The target is an O-methyltransferase from an unclassified Streptomyces, possibly one domain of it.

Target sequence: MSISGTDAYAKELHLPPLVERALAAARAHGFPYSCRPEQGRLLHALAGGAETLIGETGTGCGVGLAWLAEGARAGVRLVSVERDPQRARVAAEVFADRPEVEVLCGDWRRIEERGPYDLLVLDGGGTAKTEDDSPPIRPGSSPRPAAS

Starting antibody Fv, numbered sequentially along each chain: VH: DVQLQESGPSLVKPSQTLSLTCSVTGDSVSSDSWSWIRKFPGNRLEYMGYVYDDEETEYNPSLKSRISITRDTSKNQYYLDLNSVTTEDTATYYCANPLSDYWGQGTLVTVSA VL: DIVLTQSPATLSVTPGNSVSLSCRASQSVLRFLHWYQQKSHESPRLLIKYATTRESGIPSRFRGRGRGTRFRLSINSVETEDFGMYFCQQLLDFPKTFGGGTKLEIK

Here is the predicted structure of the unmutated complex.
Amino acid sequence: MSISGTDAYAKELHLPPLVERALAAARAHGFPYSCRPEQGRLLHALAGGAETLIGETGTGCGVGLAWLAEGARAGVRLVSVERDPQRARVAAEVFADRPEVEVLCGDWRRIEERGPYDLLVLDGGGTAKTEDDSPPIRPGSSPRPAAS
Amino acid sequence: DVQLQESGPSLVKPSQTLSLTCSVTGDSVSSDSWSWIRKFPGNRLEYMGYVYDDEETEYNPSLKSRISITRDTSKNQYYLDLNSVTTEDTATYYCANPLSDYWGQGTLVTVSA
Amino acid sequence: DIVLTQSPATLSVTPGNSVSLSCRASQSVLRFLHWYQQKSHESPRLLIKYATTRESGIPSRFRGRGRGTRFRLSINSVETEDFGMYFCQQLLDFPKTFGGGTKLEIK
């Protein structure tokens, strides 16, 4: 039985408030492809290791980004890129009260407009291995894209 | 140019199933979220639910046991089935993608013995 | 369910004057609030997205503001084509509930 990422939260209790907000928005806007709870908890843990800047491609409605933001240390900035203008707007509104979070709309390569990243997540957390596989990012370096 | 058009019966008897079709042109029902919304006498609007990719659905809890929203991508149509109707289900039914400001013209369905 | 309360229920105005319509949510919806216009025998028409962003083709005399639980739709210098029903809808949490509407009518 296939359960969408957003629907995988149907019986989850005690989620961080920002994650709950992003999930509500994802459901309200018909976006079923949020990162699953188990992936979200991994992103949350990994975010705690970042010192300065976290990046994400494939924001969706912001569920993965919410996990990252909840796990990040104080002072850490987050940047996420979403190709679809409607989803990008939804995510931006989810984080409107979080100045450390920036959502960009456009091709995933827009992630390169910021950086270097301590943690870079591809496919909205669908590929949690991005941090483990990414070399340190230097100014001008391209992040490693998800396979198309 | 996206157009949505509702079709189906205008009169349904209590306890029957109300079935409506939305025909979509200019966009594909196989992607995005496609909704049903109804307007009761007295101008009250109710969001009924949607269907999304891979036939993911969300339904208003007030209708959950009675409603089904489905699609047929080969006909580029999506459907509303509302079971066990009562006179309180009398309303104008719209198919819509409201975020994109796509609405059908609405079809009045009267539930009466 | 998040309840949206619109006031006033009816607002009578002489064309050329300005009005402000209110929408209050039972809990914060951030800026996830849209405004629609519906004239008699027509489908709803999207006016304002996300509390403040006018939909393409909507005249600048329509302005939305607010966040959280309190929202307003202003119409500067009301024109005769503006008369009809106005609804707010929240989009933060499912079901995406509507307000009860404000009827804007000629004085």

Every structure and outcome here was computed, and none rests on a binding measurement.

Round 1 paired heavy-chain S33G + light-chain R31Y, and the variant came out far behind the starting design in the prediction. Heavy-chain Ser33 in CDR-H1 had only grazed the target's His29 and Gly30, while light-chain Arg31 in CDR-L1 had rested against target Glu93. Removing a positive charge beside that acid may have been costly, but the variant could not be placed reliably, and neither substitution was tested alone.

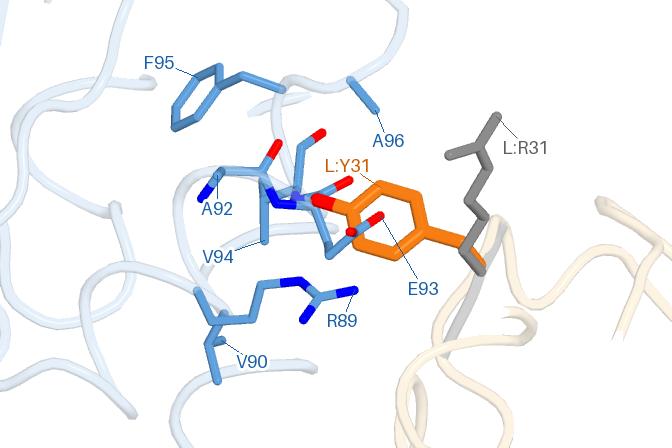
Light-chain R31Y near target Arg89 and Glu93, overlaid on the earlier design's pose, with the old side chain gray, the new one orange and target residues blue. These views use one predicted model apiece and draw its polar contacts as dashes; the text counts only contacts that most of the models share.

Round 2 tried heavy-chain D53I + D54R in CDR-H2, which the model made much less likely to bind. Asp54 had hydrogen-bonded to the target's Tyr33, and Asp53 had brushed the same residue. Two small acids became a branched hydrocarbon and a long cation, perhaps too much bulk for this spot, though no dependable binding mode emerged to show it.

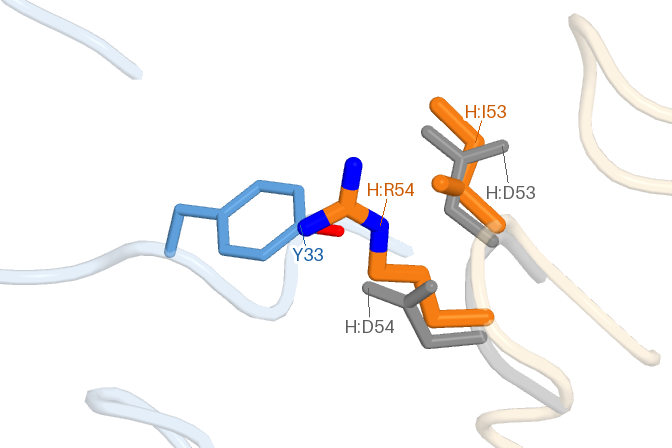
Heavy-chain D53I + D54R beside target Tyr33, overlaid on the earlier design's pose.

In round 3, heavy-chain D54N + light-chain K96Q outperformed the starting design in silico. Asn54 gave up the hydrogen bond to target Tyr33 and lay against target Pro32, while heavy-chain Asp53 settled against Tyr33. In CDR-L3, Gln96 kept the lysine's contact with target Ala28 and its hydrogen bond to that backbone. Neutral amides may suit these uncharged partners because they cost less to take out of water, although the credit belonged to the pair. Both were carried into the new baseline.

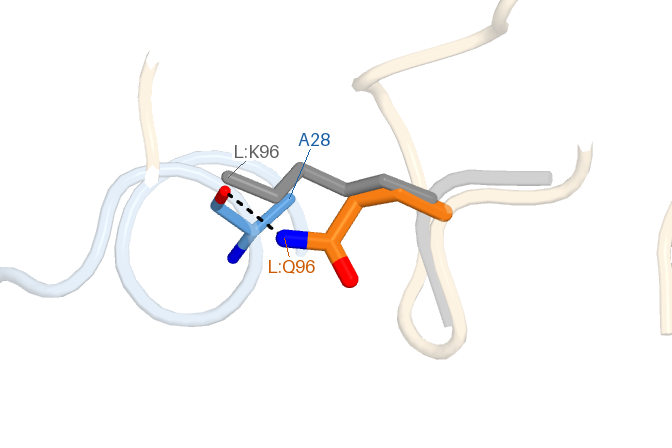
Light-chain K96Q next to target Ala28.

Round 4 made light-chain L30V in CDR-L1, and predicted affinity was lower. Leucine and valine both touched the target's Arg21, so the contacts did not explain the drop. Possibly the shorter, beta-branched valine covered the arginine's hydrocarbon stem less well.

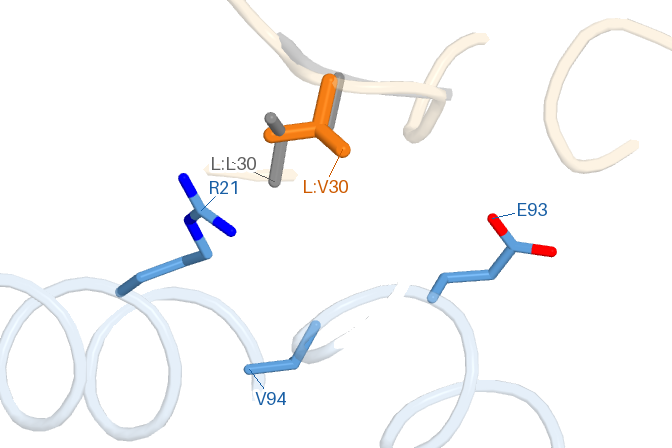
Light-chain L30V with target Arg21, Glu93 and Val94.

With light-chain Y50E in round 5, the design underperformed the baseline by a wide margin in silico. Tyr50 in CDR-L2 had lain across the target's Arg89 and Glu93 and hydrogen-bonded to its His29. Glutamate formed a salt bridge with Arg89 but kept neither of the other partners. Light-chain Arg31 also lost its salt bridge to Glu93, and light-chain Thr53 its hydrogen bond to Arg89. The new charge pair was apparently a poor exchange for a ring that covered the helix and supported its neighbors.

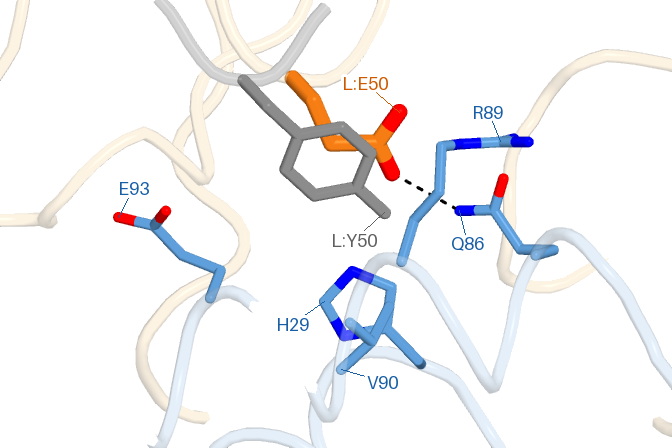
Light-chain Y50E among target His29, Arg89 and Glu93.

Round 6 introduced light-chain L91M in CDR-L3 and came out ahead in the prediction. Leucine had scarcely reached the target's Ala28 and His29, whereas methionine fitted against His29. Its flexible, unbranched side chain probably reached the imidazole ring more easily. Some heavy-chain contacts along target Gly30 to Tyr33 were lost or rearranged, but as the only substitution, Met91 accounted for the net gain and joined the baseline.

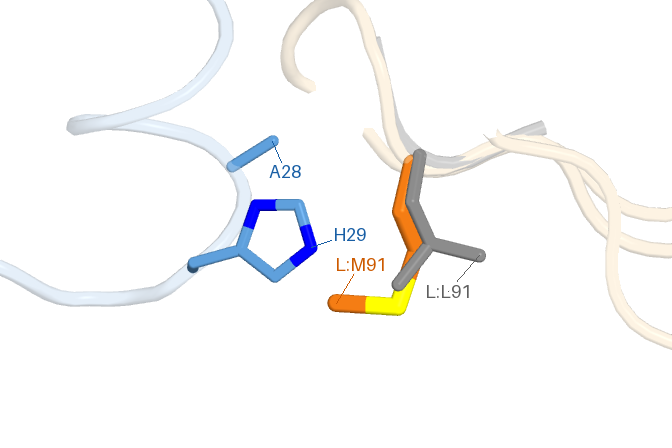
Light-chain L91M beside target Ala28 and His29.

Heavy-chain E56H + light-chain Y50N, in round 7, was less likely to bind, by the model. Glu56 in CDR-H2 had hydrogen-bonded to the backbone of target Ser4 while sitting near the like-charged target Asp7. Histidine removed both the bond and the repulsion, and touched target Ser4 and Pro32. Asn50 made only glancing contact with target Arg89 and none with Glu93, and light-chain Thr53 again lost its hydrogen bond. The resemblance to round 5 pointed toward the missing tyrosine, without isolating it.

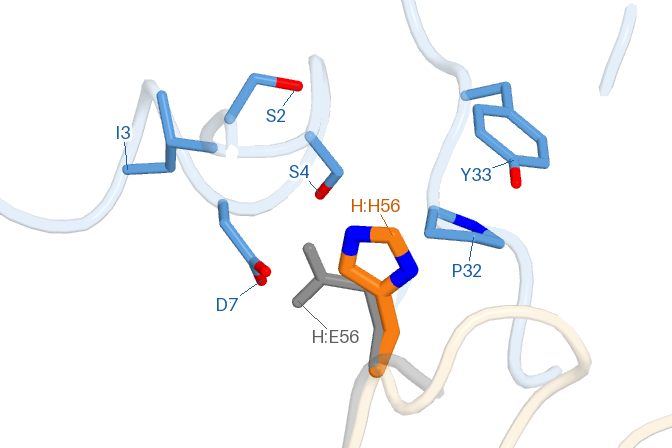
Heavy-chain E56H near target Ser4, Asp7 and Pro32.

Round 8 combined heavy-chain Y50R + light-chain D93N and fell behind the baseline in the prediction. Heavy-chain Tyr50 in CDR-H2 had hydrogen-bonded to the backbone of target Arg27 and rested on target Gly30. Arginine kept the Gly30 contact but bonded to the backbone of target Ala28, which light-chain Gln96 no longer fitted closely against. Light-chain position 93 stayed peripheral, near target Ala24. A flat ring may suit the exposed backbone at glycine better than a mobile cation does, though the two substitutions were not separated.

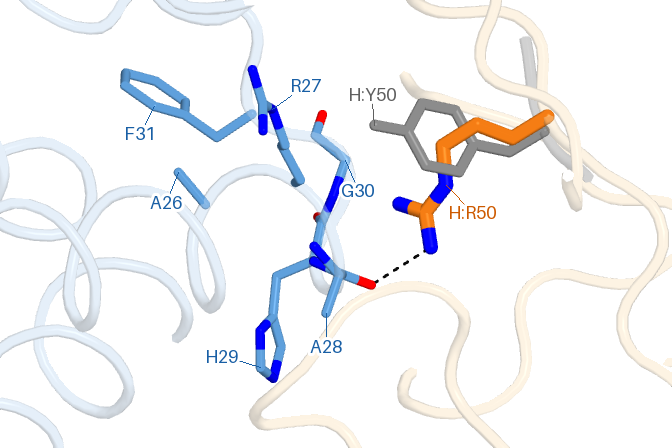
Heavy-chain Y50R alongside target Arg27, Ala28 and Gly30.

Predicted affinity for round 9's light-chain T53R + M91T was lower than the baseline's. Thr53 in CDR-L2 had hydrogen-bonded to the target's Arg89, and its replacement set one positive charge against another. Thr91 kept methionine's contact with target His29 and added hydrogen bonding to it. Either repulsion or the loss of methionine's nonpolar surface could have outweighed that addition.

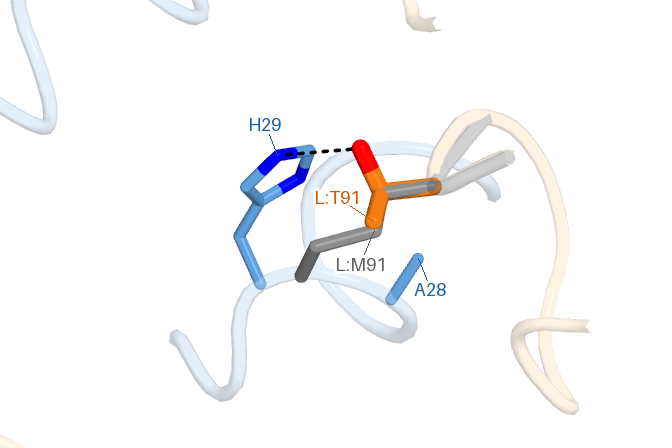
Light-chain M91T with target Ala28 and His29.

Round 10 tested heavy-chain L99N in CDR-H3, which finished about level with the baseline in the prediction. Leucine had by then only skimmed the target's His29 and Gln86, and asparagine hydrogen-bonded to Gln86. Other heavy-chain contacts around target Gly30 and Tyr33 came and went. The new bond probably did little more than replace bonds to water, and Leu99 was kept.

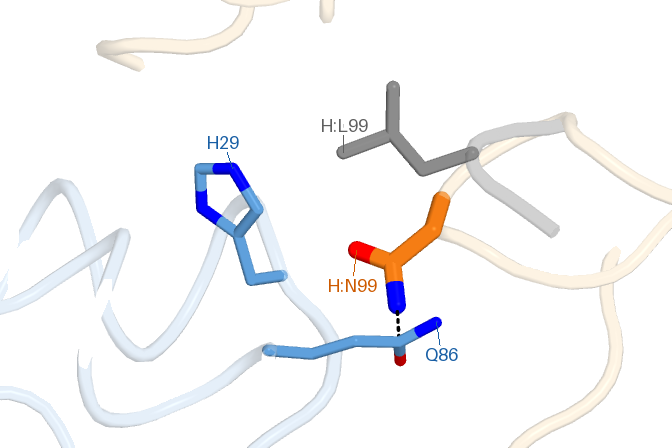
Heavy-chain L99N near target His29 and Gln86.

In round 11, heavy-chain E56I + light-chain Q96I left predicted affinity essentially unchanged. Ile56 traded the hydrogen bond to target Ser4, and the repulsion from target Asp7, for contact with target Pro32. Ile96 could not reproduce glutamine's bond to the backbone of target Ala28 and hardly met that residue. Either these polar contacts mattered little or gains and losses cancelled. Neither substitution was adopted.

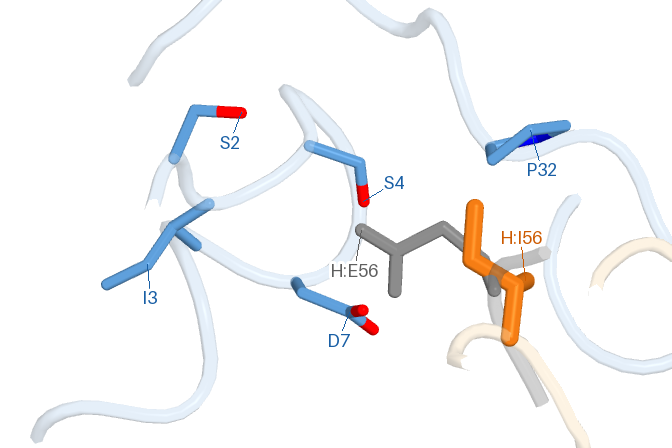
Heavy-chain E56I near target Ser4, Asp7 and Pro32.

Round 12 brought heavy-chain Y52M + light-chain L30M, and the model made this design more likely to bind. Met52 in CDR-H2 retained tyrosine's contacts with target Gly30 and Pro32 but not with Tyr33. Heavy-chain Asp53 now lay against Tyr33, and Asn54 against Pro32. Met30 touched target Arg21, as leucine had. A slimmer residue at 52 may have let its neighbors close in, and a longer one at 30 would be consistent with valine's showing in round 4. Their shares were unresolved, and both entered the baseline.

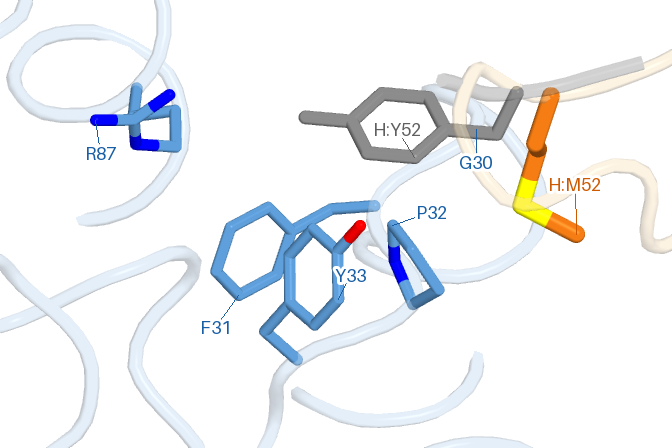
Heavy-chain Y52M against target Gly30, Pro32 and Tyr33.

Heavy-chain M52V + D53E, in round 13, performed much like the baseline in silico. Valine still touched the target's Gly30 and Pro32, and glutamate both lay against and hydrogen-bonded to its Tyr33, as aspartate had. This patch seemed tolerant of different lengths when the chemistry was preserved. Met52 and Asp53 stayed.

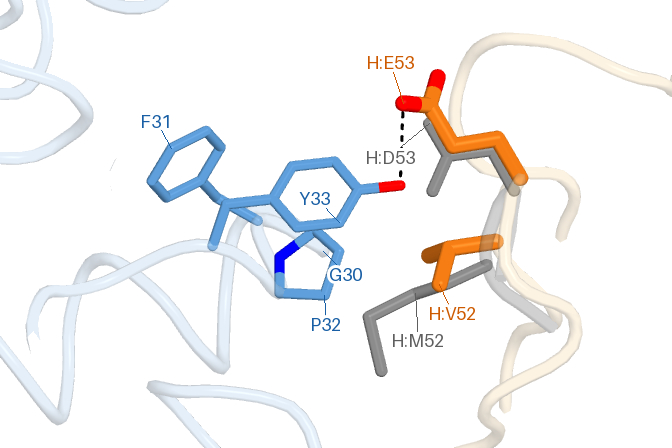
Heavy-chain M52V + D53E along target Gly30, Pro32 and Tyr33.

For light-chain R31T + Q96E in round 14, predicted affinity was far lower, and the variant's position on the target was uncertain. Arg31 had formed a salt bridge with target Glu93, despite being near target Arg89, and threonine lacked both its charge and its reach. Glu96, unlike glutamine, could not donate a hydrogen bond to the backbone of target Ala28. Since round 11 had tolerated losing that bond and round 1 had also removed Arg31, the arginine was the stronger suspect, though burying an acid at 96 could also have hurt.

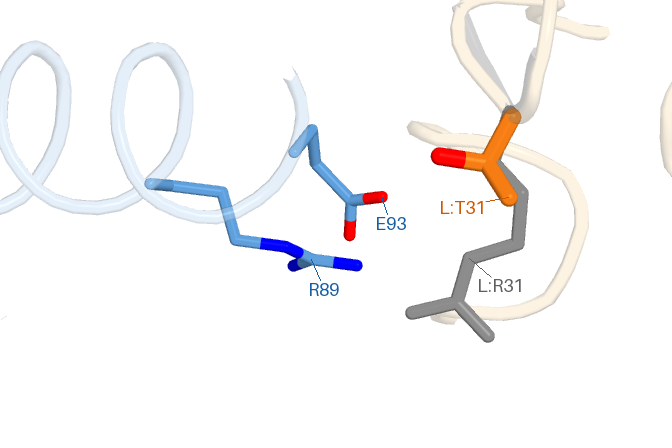
Light-chain R31T near target Arg89 and Glu93, overlaid on the earlier design's pose.

Round 15 joined heavy-chain L99R + light-chain T53F and came out neither ahead nor behind in the prediction. Arg99 reached much further than leucine, touching the target's His29 and Phe31 and hydrogen-bonding to its Gln86 and the His29 backbone. Phe53 rested on target Arg89 in place of threonine's hydrogen bond. Meanwhile heavy-chain Asp53 let go of target Tyr33, and heavy-chain Met52 of Gly30, so gains in one loop may have been paid for in another. The baseline was retained.

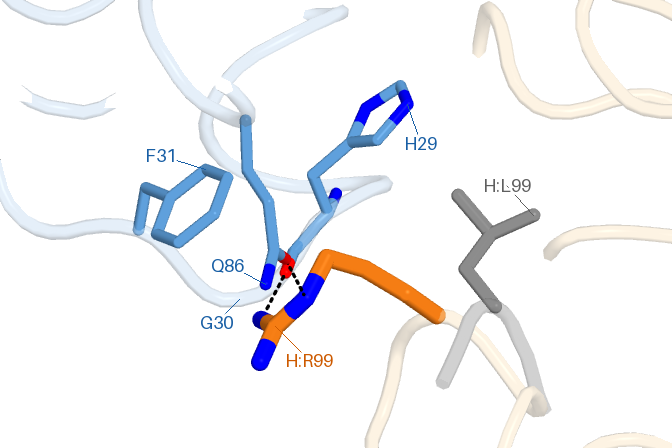
Heavy-chain L99R among target His29, Phe31 and Gln86.

Round 16 made heavy-chain S100Q in CDR-H3, and the design was about as likely to bind as before, by the model. Serine had been only loosely in touch with the target's Gln86, and the longer glutamine hydrogen-bonded to it. As at position 99, a bond to this residue brought no evident benefit, and the substitution was not kept.

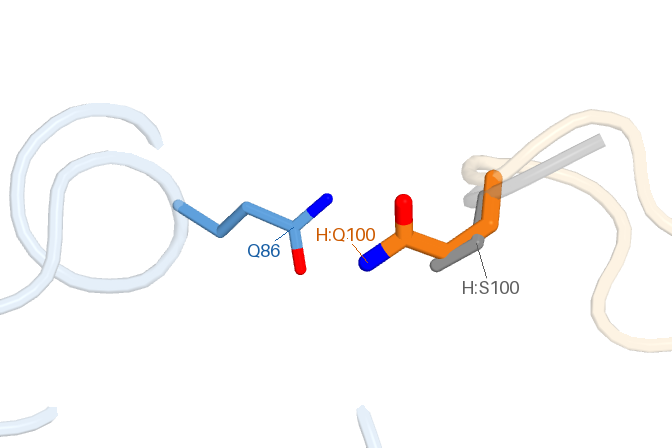
Heavy-chain S100Q beside target Gln86.

In round 17, light-chain Y50L came out far behind in the prediction. Leucine kept tyrosine's contact with target Arg89 but not with Glu93, and light-chain Thr53 lost its hydrogen bond to Arg89. New contacts from light-chain Met30 to target Glu93 and Val94 did not compensate. Hydrophobicity alone seemed insufficient, since leucine, like glutamate and asparagine, failed to span the two charged residues.

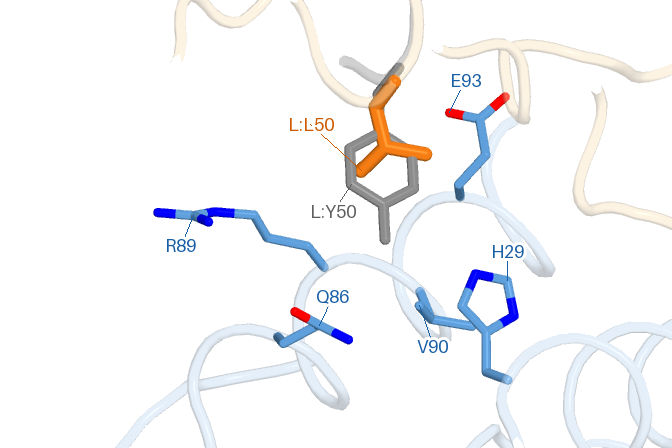
Light-chain Y50L near target His29, Arg89 and Glu93.

The best design was therefore the round 12 baseline, carrying heavy-chain Y52M + D54N and light-chain L30M + L91M + K96Q. Its predicted affinity was far higher than the starting design's, and its interface was modelled with confidence.

Final sequence: VH: DVQLQESGPSLVKPSQTLSLTCSVTGDSVSSDSWSWIRKFPGNRLEYMGYVMDNEETEYNPSLKSRISITRDTSKNQYYLDLNSVTTEDTATYYCANPLSDYWGQGTLVTVSA VL: DIVLTQSPATLSVTPGNSVSLSCRASQSVMRFLHWYQQKSHESPRLLIKYATTRESGIPSRFRGRGRGTRFRLSINSVETEDFGMYFCQQMLDFPQTFGGGTKLEIK

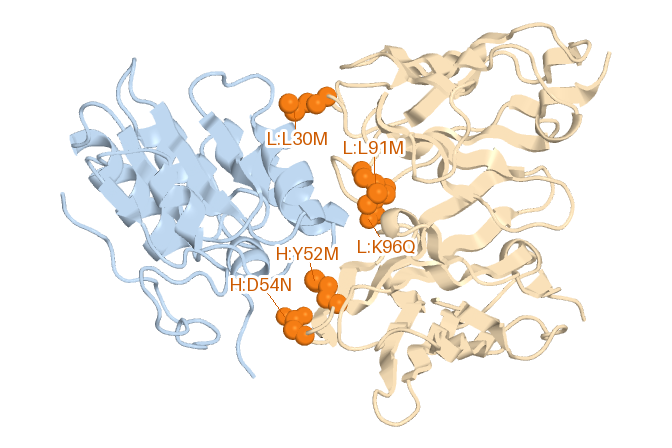
The whole final complex, with the target pale blue, the binder pale orange and side chains that differ from the start as orange spheres.

On the target helix bearing Arg89 and Glu93, the predictions favored keeping light-chain Tyr50 across both residues and light-chain Arg31 paired with Glu93, although Arg31 was only ever replaced alongside another substitution. Light-chain Phe32, against target His29, Val90, Glu93 and Val94, also looked central but went untested. Near target His29 and Arg21, they favored long, flexible nonpolar side chains, most clearly light-chain Met91 and more tentatively Met30, with neutral light-chain Gln96 at the backbone of target Ala28.

Along target Arg27 to Tyr33, the favored heavy-chain arrangement was Tyr50 on the backbone, Glu58 (never varied) paired with Arg27, methionine or valine at 52, an acid at 53 and asparagine at 54. Extra hydrogen bonds from CDR-H3 to target Gln86 earned nothing in the prediction, and neither did the variants that relieved the repulsion at target Asp7. The predictions argued against replacing light-chain Tyr50 or shortening light-chain residue 30. Less certainly, because these came in pairs, they disfavored removing light-chain Arg31 or heavy-chain Tyr50, putting bulky residues at heavy-chain 53 and 54, an acid at light-chain 96, threonine at light-chain 91, or a positive charge at light-chain 53 facing target Arg89.